The target is a STAS domain-containing protein from Halobacteria.

Target sequence: MNDDTHLSLMRVGENMIASLPPHPSDSTIDELQERVLTRLNQTDAERINGVILDVESVQTVDSFFARTIVETAKMVELMGVRPVLVGISPPIAITATELGFDLGNIDTALNTDTALDMLSDDIQ

Starting binder: SLETAIEEFKEAIEKAALENDEEKMNSTVEAFKFLANLYGGGNVAIQRAMKDALKDYLRELKKDKDKDVDPEFVDEFIELIEEAFEEVVRNN

A model of the two together, with the target as the first chain:
Amino acid sequence: MNDDTHLSLMRVGENMIASLPPHPSDSTIDELQERVLTRLNQTDAERINGVILDVESVQTVDSFFARTIVETAKMVELMGVRPVLVGISPPIAITATELGFDLGNIDTALNTDTALDMLSDDIQ
Amino acid sequence: SLETAIEEFKEAIEKAALENDEEKMNSTVEAFKFLANLYGGGNVAIQRAMKDALKDYLRELKKDKDKDVDPEFVDEFIELIEEAFEEVVRNN
């Protein structure tokens, strides 16, 4: 199965949901970051208020994946857009912590429905 | 799911204990605090169940004749998990 066919970006209201397949290659992970940031930089498109990074399906976790996902969330936040990580597993959390990231500074949710509710309520 | 998360934590705990990996122990404890907040959402009973499951597993590792774990390392792991649980509850 082609990794590109499993990478998903979709718009739901004012928010974007970016999803990864179970075994994303490094290039697929890089593509997710590039496509999210490129979309946020488009001045001639409708605004994106929040970005959901959905990693619930991901089963293959290494340092490159963990770093790239957390860095993508931080870059989204720096652009004035609210990121929400969905589906963080213990391997992801442990790996991110080993890399020195503080996951407590990024909004997280167990699923996309909860993440969308968080973004629609504009609650801190 | 919560059950899957607990099983994945047990795998990380066992690896850290078998290797006496202090860095992985500390990272696992920090990850526990993060995920106890995420899965518990302020529900102490869920947070306690997660903490108890991990502590019970560490006690099983310490008793397992086929596992070559350092009892003092395991005792430290258990203590850190309990301290992390208390911190999670305080921050609810």
């Amino acid at each position: 199965m082609n990794d590109d066919t499993h990478l998903s970006l979709m718009r739901v209201g004012e928010n974007m949901i970016a999803s990864l397949p179970p075994h994303p290659s490094d290039s697929t992970i890089d593509e997710l970051q590039e496509r999210v940031l490129t979309r946020l930089n488009q001045t001639d498109a409708e605004r994106i208020n929040g970005v959901i990074l959905d990693v619930e399906s991901v089963q293959t976790v290494d340092s490159f994946f963990a770093r790239t996902i957390v860095e993508t969330a931080k870059m989204v936040e720096l652009m004035g857009v609210r990121p929400v990580l969905v589906g963080i597993s213990p391997p992801i959390a442990i790996t991110a912590t080993e890399l020195g990231f503080d996951l407590g500074n990024i909004d997280t949710a167990l699923n996309t429905d909860t993440a969308l509710d968080m973004l629609s309520d504009d609650i801190q | 799911s919560l059950e899957t998360a607990i099983e994945e934590f047990k795998e990380a705990i066992e690896k850290a204990a078998l290797e006496n990996d202090e860095e992985k122990m500390n990272s696992t404890v920090e990850a526990f605090k993060f995920l106890a907040n995420l899965y518990g959402g302020g529900n102490v009973a869920i947070q306690r169940a997660m903490k108890d499951a991990l502590k019970d597993y560490l006690r099983e590792l310490k008793k397992d004749k086929d596992k070559d774990v350092d009892p003092e390392f395991v005792d430290e792991f258990i203590e850190l998990i309990e301290e992390a649980f208390e911190e999670v509850v305080r921050n609810n």

All structures and binding outcomes here were predicted from models of the complex, and none was measured.

## Design 1: position 27

The starting binder was the first template, and its serine 27, which rested against the target's Thr97 and Glu98, was changed to glutamine. In the model, this mutation seemed very unfavorable to binding. No reliable bound arrangement emerged, possibly because the longer side chain had too little room.

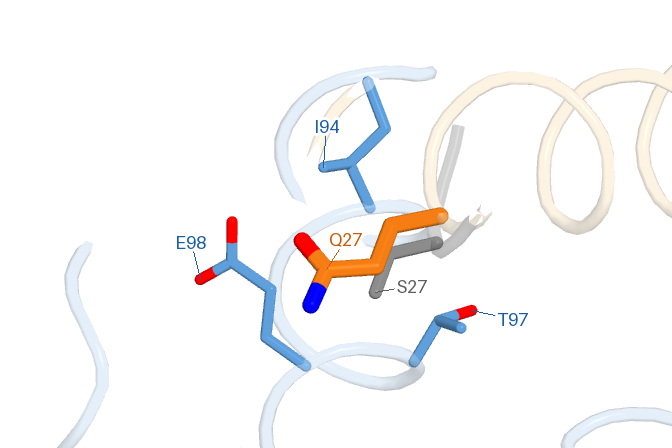
Serine 27 (gray) to glutamine (orange), with target residues Ile94, Thr97 and Glu98 in blue. In every panel, a dashed line is a polar contact in that particular model; the text goes by what most predictions agree on, which may be fewer bonds.

## Design 2: positions 35 and 84

Leucine 35 to phenylalanine came with alanine 84 to glycine. Leu35 had touched the target's Pro90 and Ala93, while Ala84 had no steady target contact. With both mutations, predicted affinity held, and the template stayed. Phe35 also reached target Ile88 and Ser89, but binder Phe34 lost Ile88, perhaps cancelling any gain.

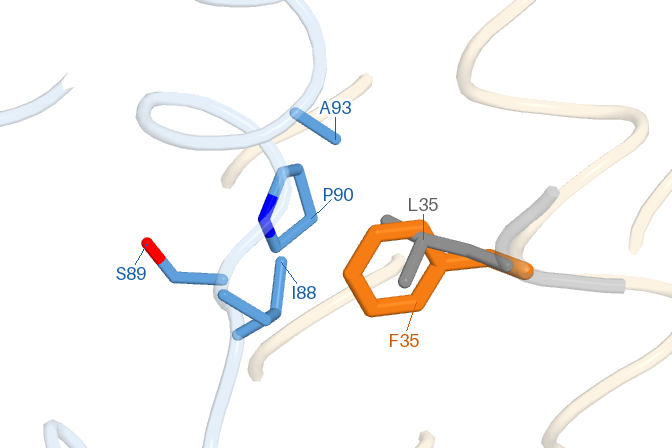
Leucine 35 to phenylalanine, with target Ile88, Ser89, Pro90 and Ala93.

## Design 3: position 27

Serine 27, beside target Thr97 and Glu98, was changed to alanine. Relative to the template, this was predicted to favor complex formation, and it was carried forward. Ala27 kept the same partners. A small nonpolar group probably suited this tight spot, since burying a hydroxyl is costly without a hydrogen bond in return.

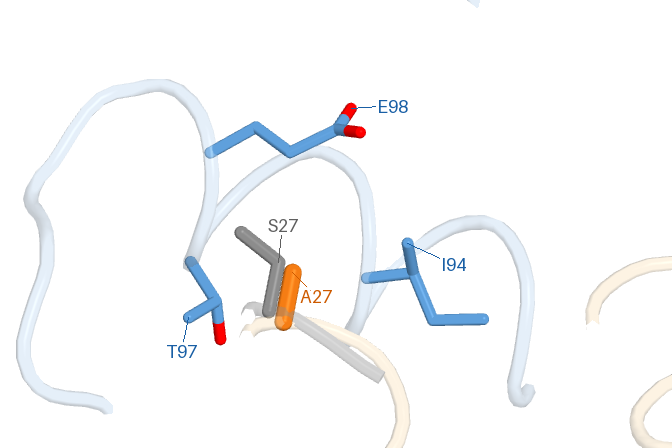
Serine 27 to alanine, with target Ile94, Thr97 and Glu98.

## Design 4: position 24

Lysine 24, salt-bridged to target Glu98, was changed to arginine. Upon this mutation, the modelled complex formed about as readily, so Lys24 stayed. Arg24 kept the bridge and added packing against Glu98, apparently to little effect.

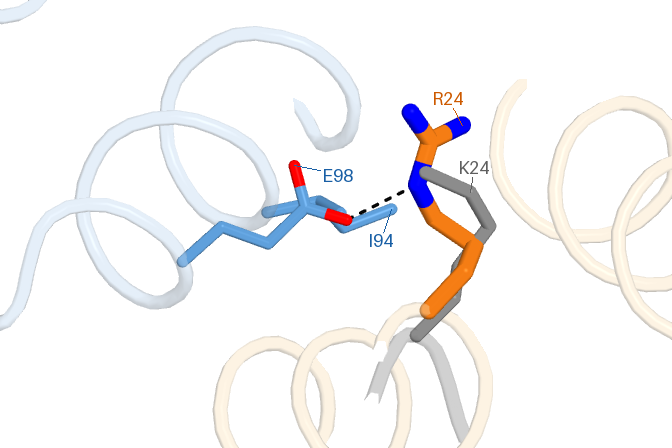
Lysine 24 to arginine, with target Ile94 and Glu98.

## Design 5: position 30

Glutamate 30 to alanine shortened a side chain lying against target Thr97. Honestly, the prediction looked like a wash, and the template kept Glu30. Ala30 only grazed Thr97, suggesting that this contact contributed little.

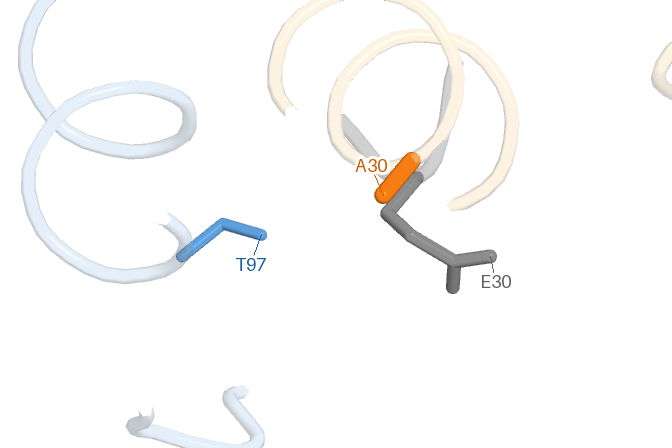
Glutamate 30 to alanine, with target Thr97.

## Design 6: positions 27 and 35

Alanine 27 to serine was paired with leucine 35 to glutamine. Ala27 had touched target Thr97 and Glu98, and Leu35 target Pro90. Placed in the template, the pair seemed highly unfavorable to predicted binding. Ser27 kept only Thr97, while Gln35 kept Pro90 and hydrogen-bonded to the target backbone at Ile88 and Ser89. Undoing the earlier gain probably hurt, and those bonds may not have repaid the burial of an amide.

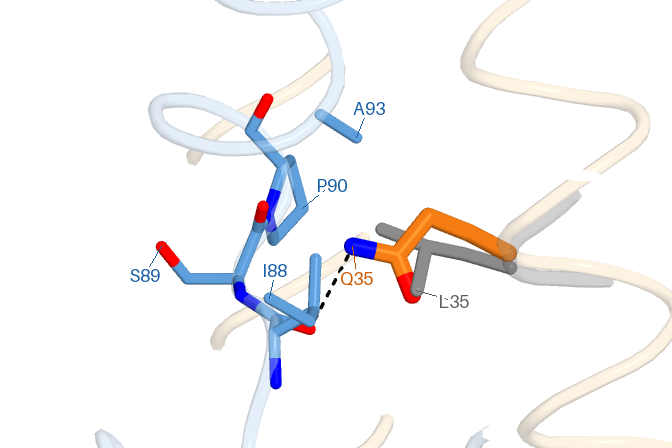
Leucine 35 to glutamine, with target Ile88, Ser89, Pro90 and Ala93.

## Design 7: position 5

Alanine 5 to glycine removed a first-helix methyl group that sat on target Pro90. As a result, predicted affinity fell sharply. Gly5 scarcely reached the proline, and binder Thr28 lost target Ile94, although other contacts appeared. Lost packing and glycine's tendency to loosen helices were both plausible causes.

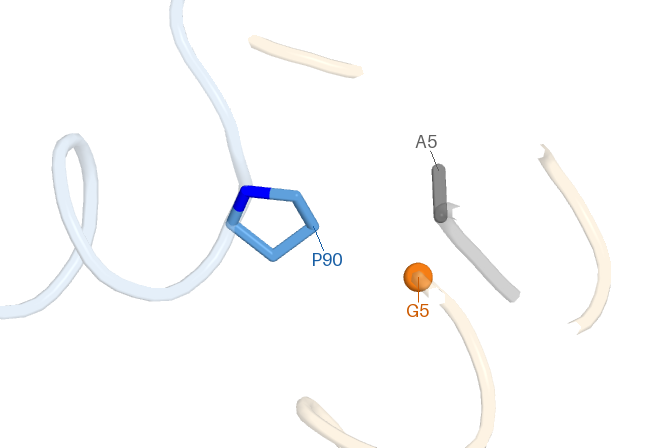
Alanine 5 to glycine, with target Pro90.

## Design 8: position 12

Alanine 12, which only brushed target Ile94, was changed to aspartate. Relative to the template, this seemed to strongly disfavor the modelled complex. Asp12 now pressed against Ile94, as did binder Phe9. The carboxylate likely gave up water beside a hydrophobic side chain that could offer it no compensation.

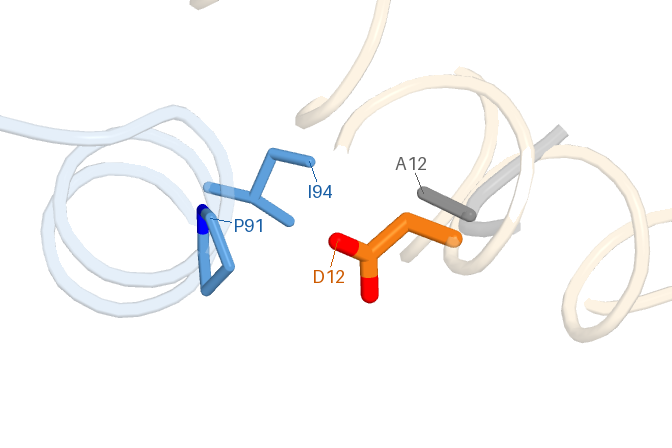
Alanine 12 to aspartate, with target Pro91 and Ile94.

## Design 9: positions 30 and 35

Glutamate 30 to serine and leucine 35 to tyrosine replaced residues touching target Thr97 and Pro90, respectively. Upon these mutations, the complex was predicted to form far less readily. Ser30 hardly reached Thr97, Tyr35 added target Ser89, and binder Thr28 lost target Ile94. Since Ala30 and Phe35 had been tolerated, the tyrosine hydroxyl was a reasonable suspect, though neither mutation was tested alone.

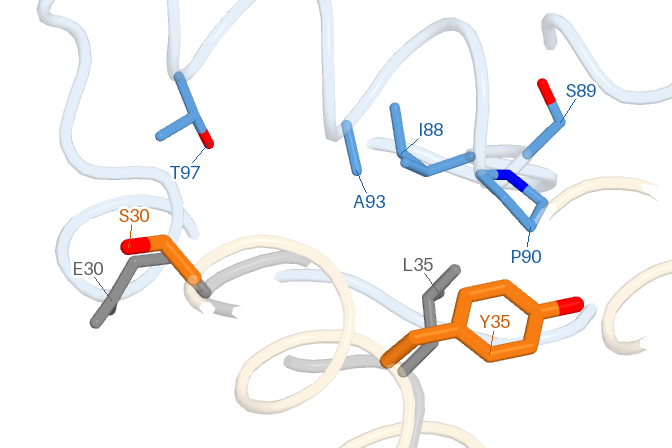
Leucine 35 to tyrosine and glutamate 30 to serine, with target Ser89, Pro90 and Thr97.

## Design 10: position 9

Phenylalanine 9, which leaned on target Pro90, was changed to tryptophan. Frankly, the modelled mutant looked like a big step backward. Trp9 still touched Pro90, and binder Phe34 and Leu35 gained target Ala93, so the contacts did not explain the loss.

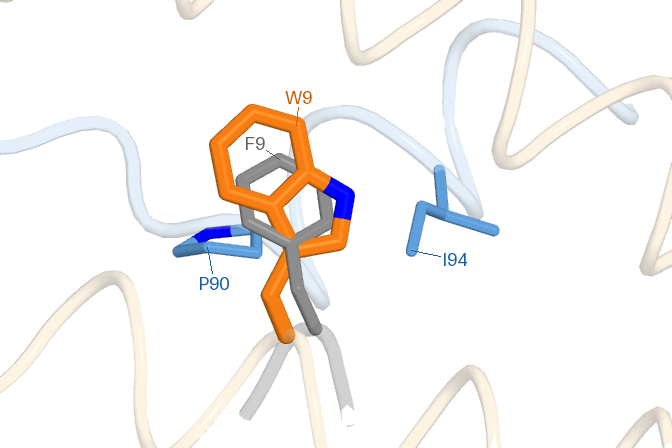
Phenylalanine 9 to tryptophan, with target Pro90 and Ile94.

## Design 11: positions 23 and 28

Glutamate 23 to tyrosine came with threonine 28 to isoleucine. Glu23 had made no lasting target contact, and Thr28 had touched target Ile94. The pair seemed favorable to predicted binding, and this design became the template.

Tyr23 lay against target Glu98 and hydrogen-bonded to its backbone. Ile28 stayed on Ile94, joined by binder Phe9. The new anchor, the better hydrophobic match, or both could have been responsible.

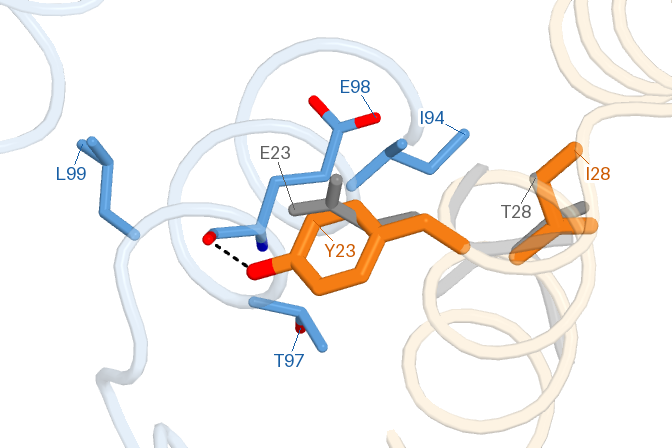
Glutamate 23 to tyrosine and threonine 28 to isoleucine, with target Ile94 and Glu98.

## Design 12: position 24

Lysine 24 to threonine removed the charge paired with target Glu98. After this mutation, computed affinity held, and the template kept lysine. Thr24 hydrogen-bonded to Glu98 instead, suggesting that a neutral polar partner was enough.

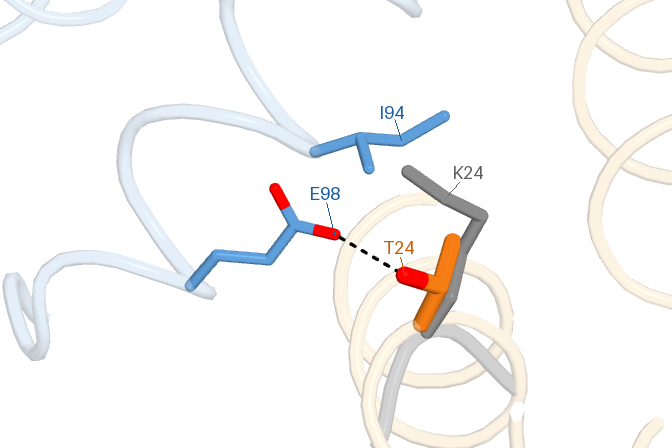
Lysine 24 to threonine, with target Ile94 and Glu98.

## Design 13: positions 9 and 34

Phenylalanine 9 to leucine was combined with phenylalanine 34 to methionine. On the target, Phe9 had covered Pro90 and Ile94, and Phe34 had touched Ile88, Leu103 and Thr108. Relative to the template, the pair was predicted to disfavor complex formation. Leu9 lost Ile94 and Met34 lost Thr108, so either may have filled its space less well than a ring.

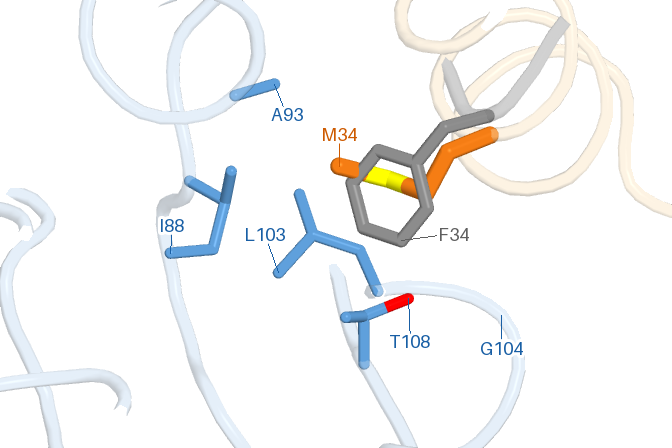
Phenylalanine 34 to methionine, with target Ile88, Leu103 and Thr108.

## Design 14: positions 9 and 38

Phenylalanine 9 to leucine returned with leucine 38 to serine. Phe9 had touched target Pro90 and Ile94, while Leu38 had lain along the target loop of Thr108, Ala109 and Leu110. Upon these mutations, the modelled complex formed much less readily. Leu9 again lost Ile94. Ser38 hydrogen-bonded to Thr108 and the Ala109 backbone but lost Leu110. The polar bonds apparently could not replace the missing hydrophobic packing.

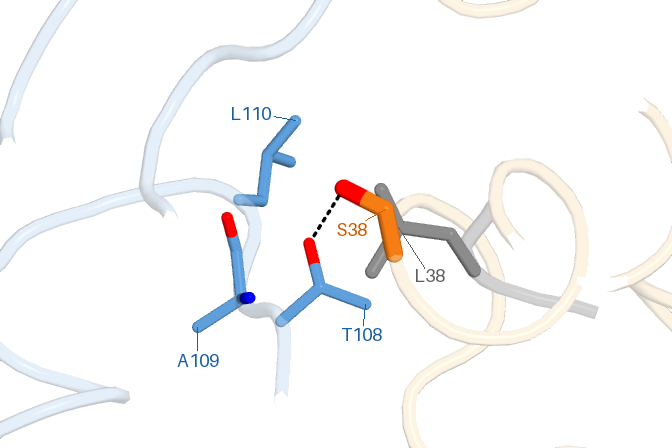
Leucine 38 to serine, with target Thr108, Ala109 and Leu110.

## Design 15: positions 9 and 34

Phenylalanine 9 to valine and phenylalanine 34 to histidine replaced the ring on target Pro90 and Ile94 and the ring on target Ile88, Leu103 and Thr108. Honestly, the prediction looked like a major setback. Val9 kept only Pro90, and His34 only Leu103. Reduced size at both sites, and histidine's polarity, may have contributed.

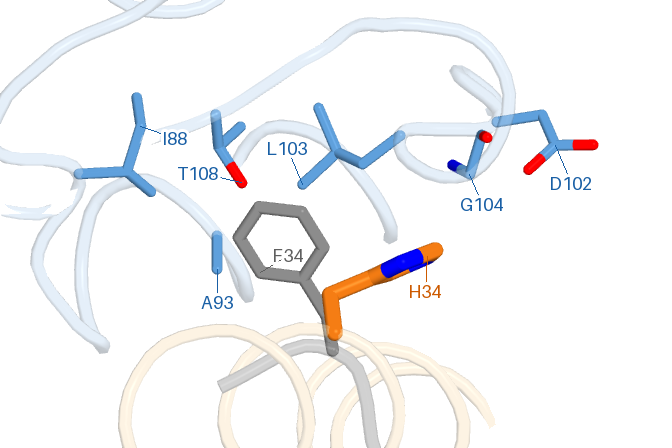
Phenylalanine 34 to histidine, with target Ile88, Leu103 and Thr108.

## Design 16: positions 28 and 34

Isoleucine 28 to tyrosine accompanied phenylalanine 34 to aspartate. Ile28 had touched target Ile94, and Phe34 target Ile88, Leu103 and Thr108. Together they seemed severely unfavorable to predicted binding, and the binder could not be placed with confidence. A charge in a largely hydrophobic patch was a likely cause, but Tyr28 could also have crowded the interface.

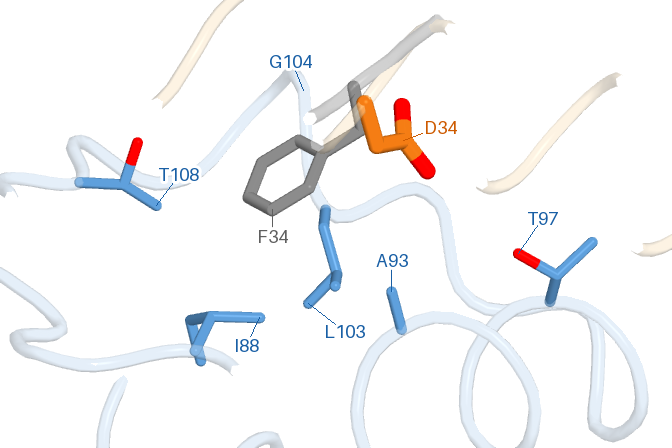
Phenylalanine 34 to aspartate, with target Ile88, Leu103 and Thr108.

## Design 17: positions 9 and 38

Phenylalanine 9 to valine came with leucine 38 to phenylalanine. Phe9 had met target Pro90 and Ile94, and Leu38 the target's Thr108 to Leu110 loop. As a result of the pair, predicted affinity decreased. Val9 lost Ile94, while Phe38 kept all three loop contacts. The drop was milder than when Val9 accompanied His34, suggesting that Phe38 was the more tolerable companion.

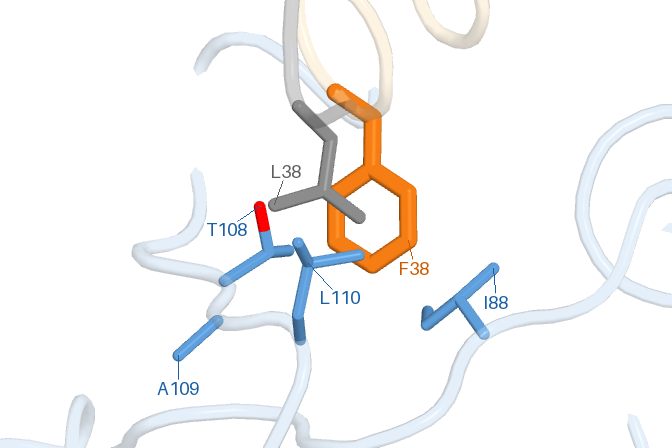
Leucine 38 to phenylalanine, with target Thr108, Ala109 and Leu110.

## What the predictions favor

Design 11 was the best overall, predicted to bind far better than the start. It carried glutamate 23 to tyrosine, serine 27 to alanine and threonine 28 to isoleucine.

Final binder: SLETAIEEFKEAIEKAALENDEYKMNAIVEAFKFLANLYGGGNVAIQRAMKDALKDYLRELKKDKDKDVDPEFVDEFIELIEEAFEEVVRNN

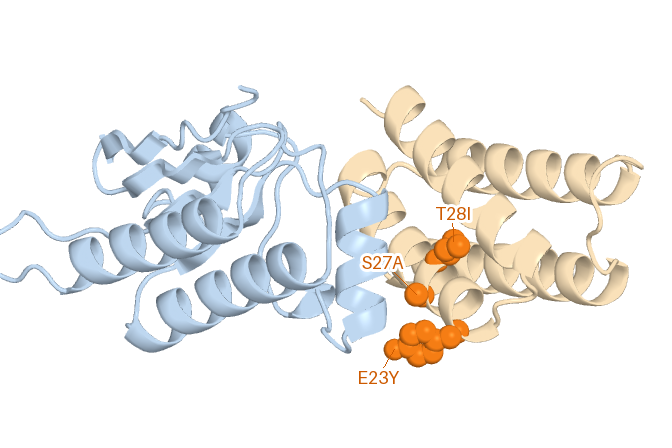
The final complex, with the target pale blue, the binder pale orange and the mutated side chains as orange spheres.

The predictions favor a closely fitted hydrophobic face across two binder helices. Ala5, Phe9 and Leu35 surround target Pro90, with binder Glu8 alongside, while Phe9, Ile28 and Ala31 cover target Ile94. Binder Phe34 spans target Ile88, Leu103 and Thr108, and binder Leu38 and Tyr39 meet the loop around target Leu110. Near target Glu98, the models favor a small nonpolar residue at binder position 27, and Tyr23 in combination with Ile28. Binder positions 24 and 30 appear more forgiving.

On the binder, the models argue against glycine at 5, tryptophan at 9, aspartate at 12 and glutamine at 27. Paired mutations also suggest, less directly, avoiding smaller side chains at 9 and polar ones at 34, 35 and 38, even where they add hydrogen bonds.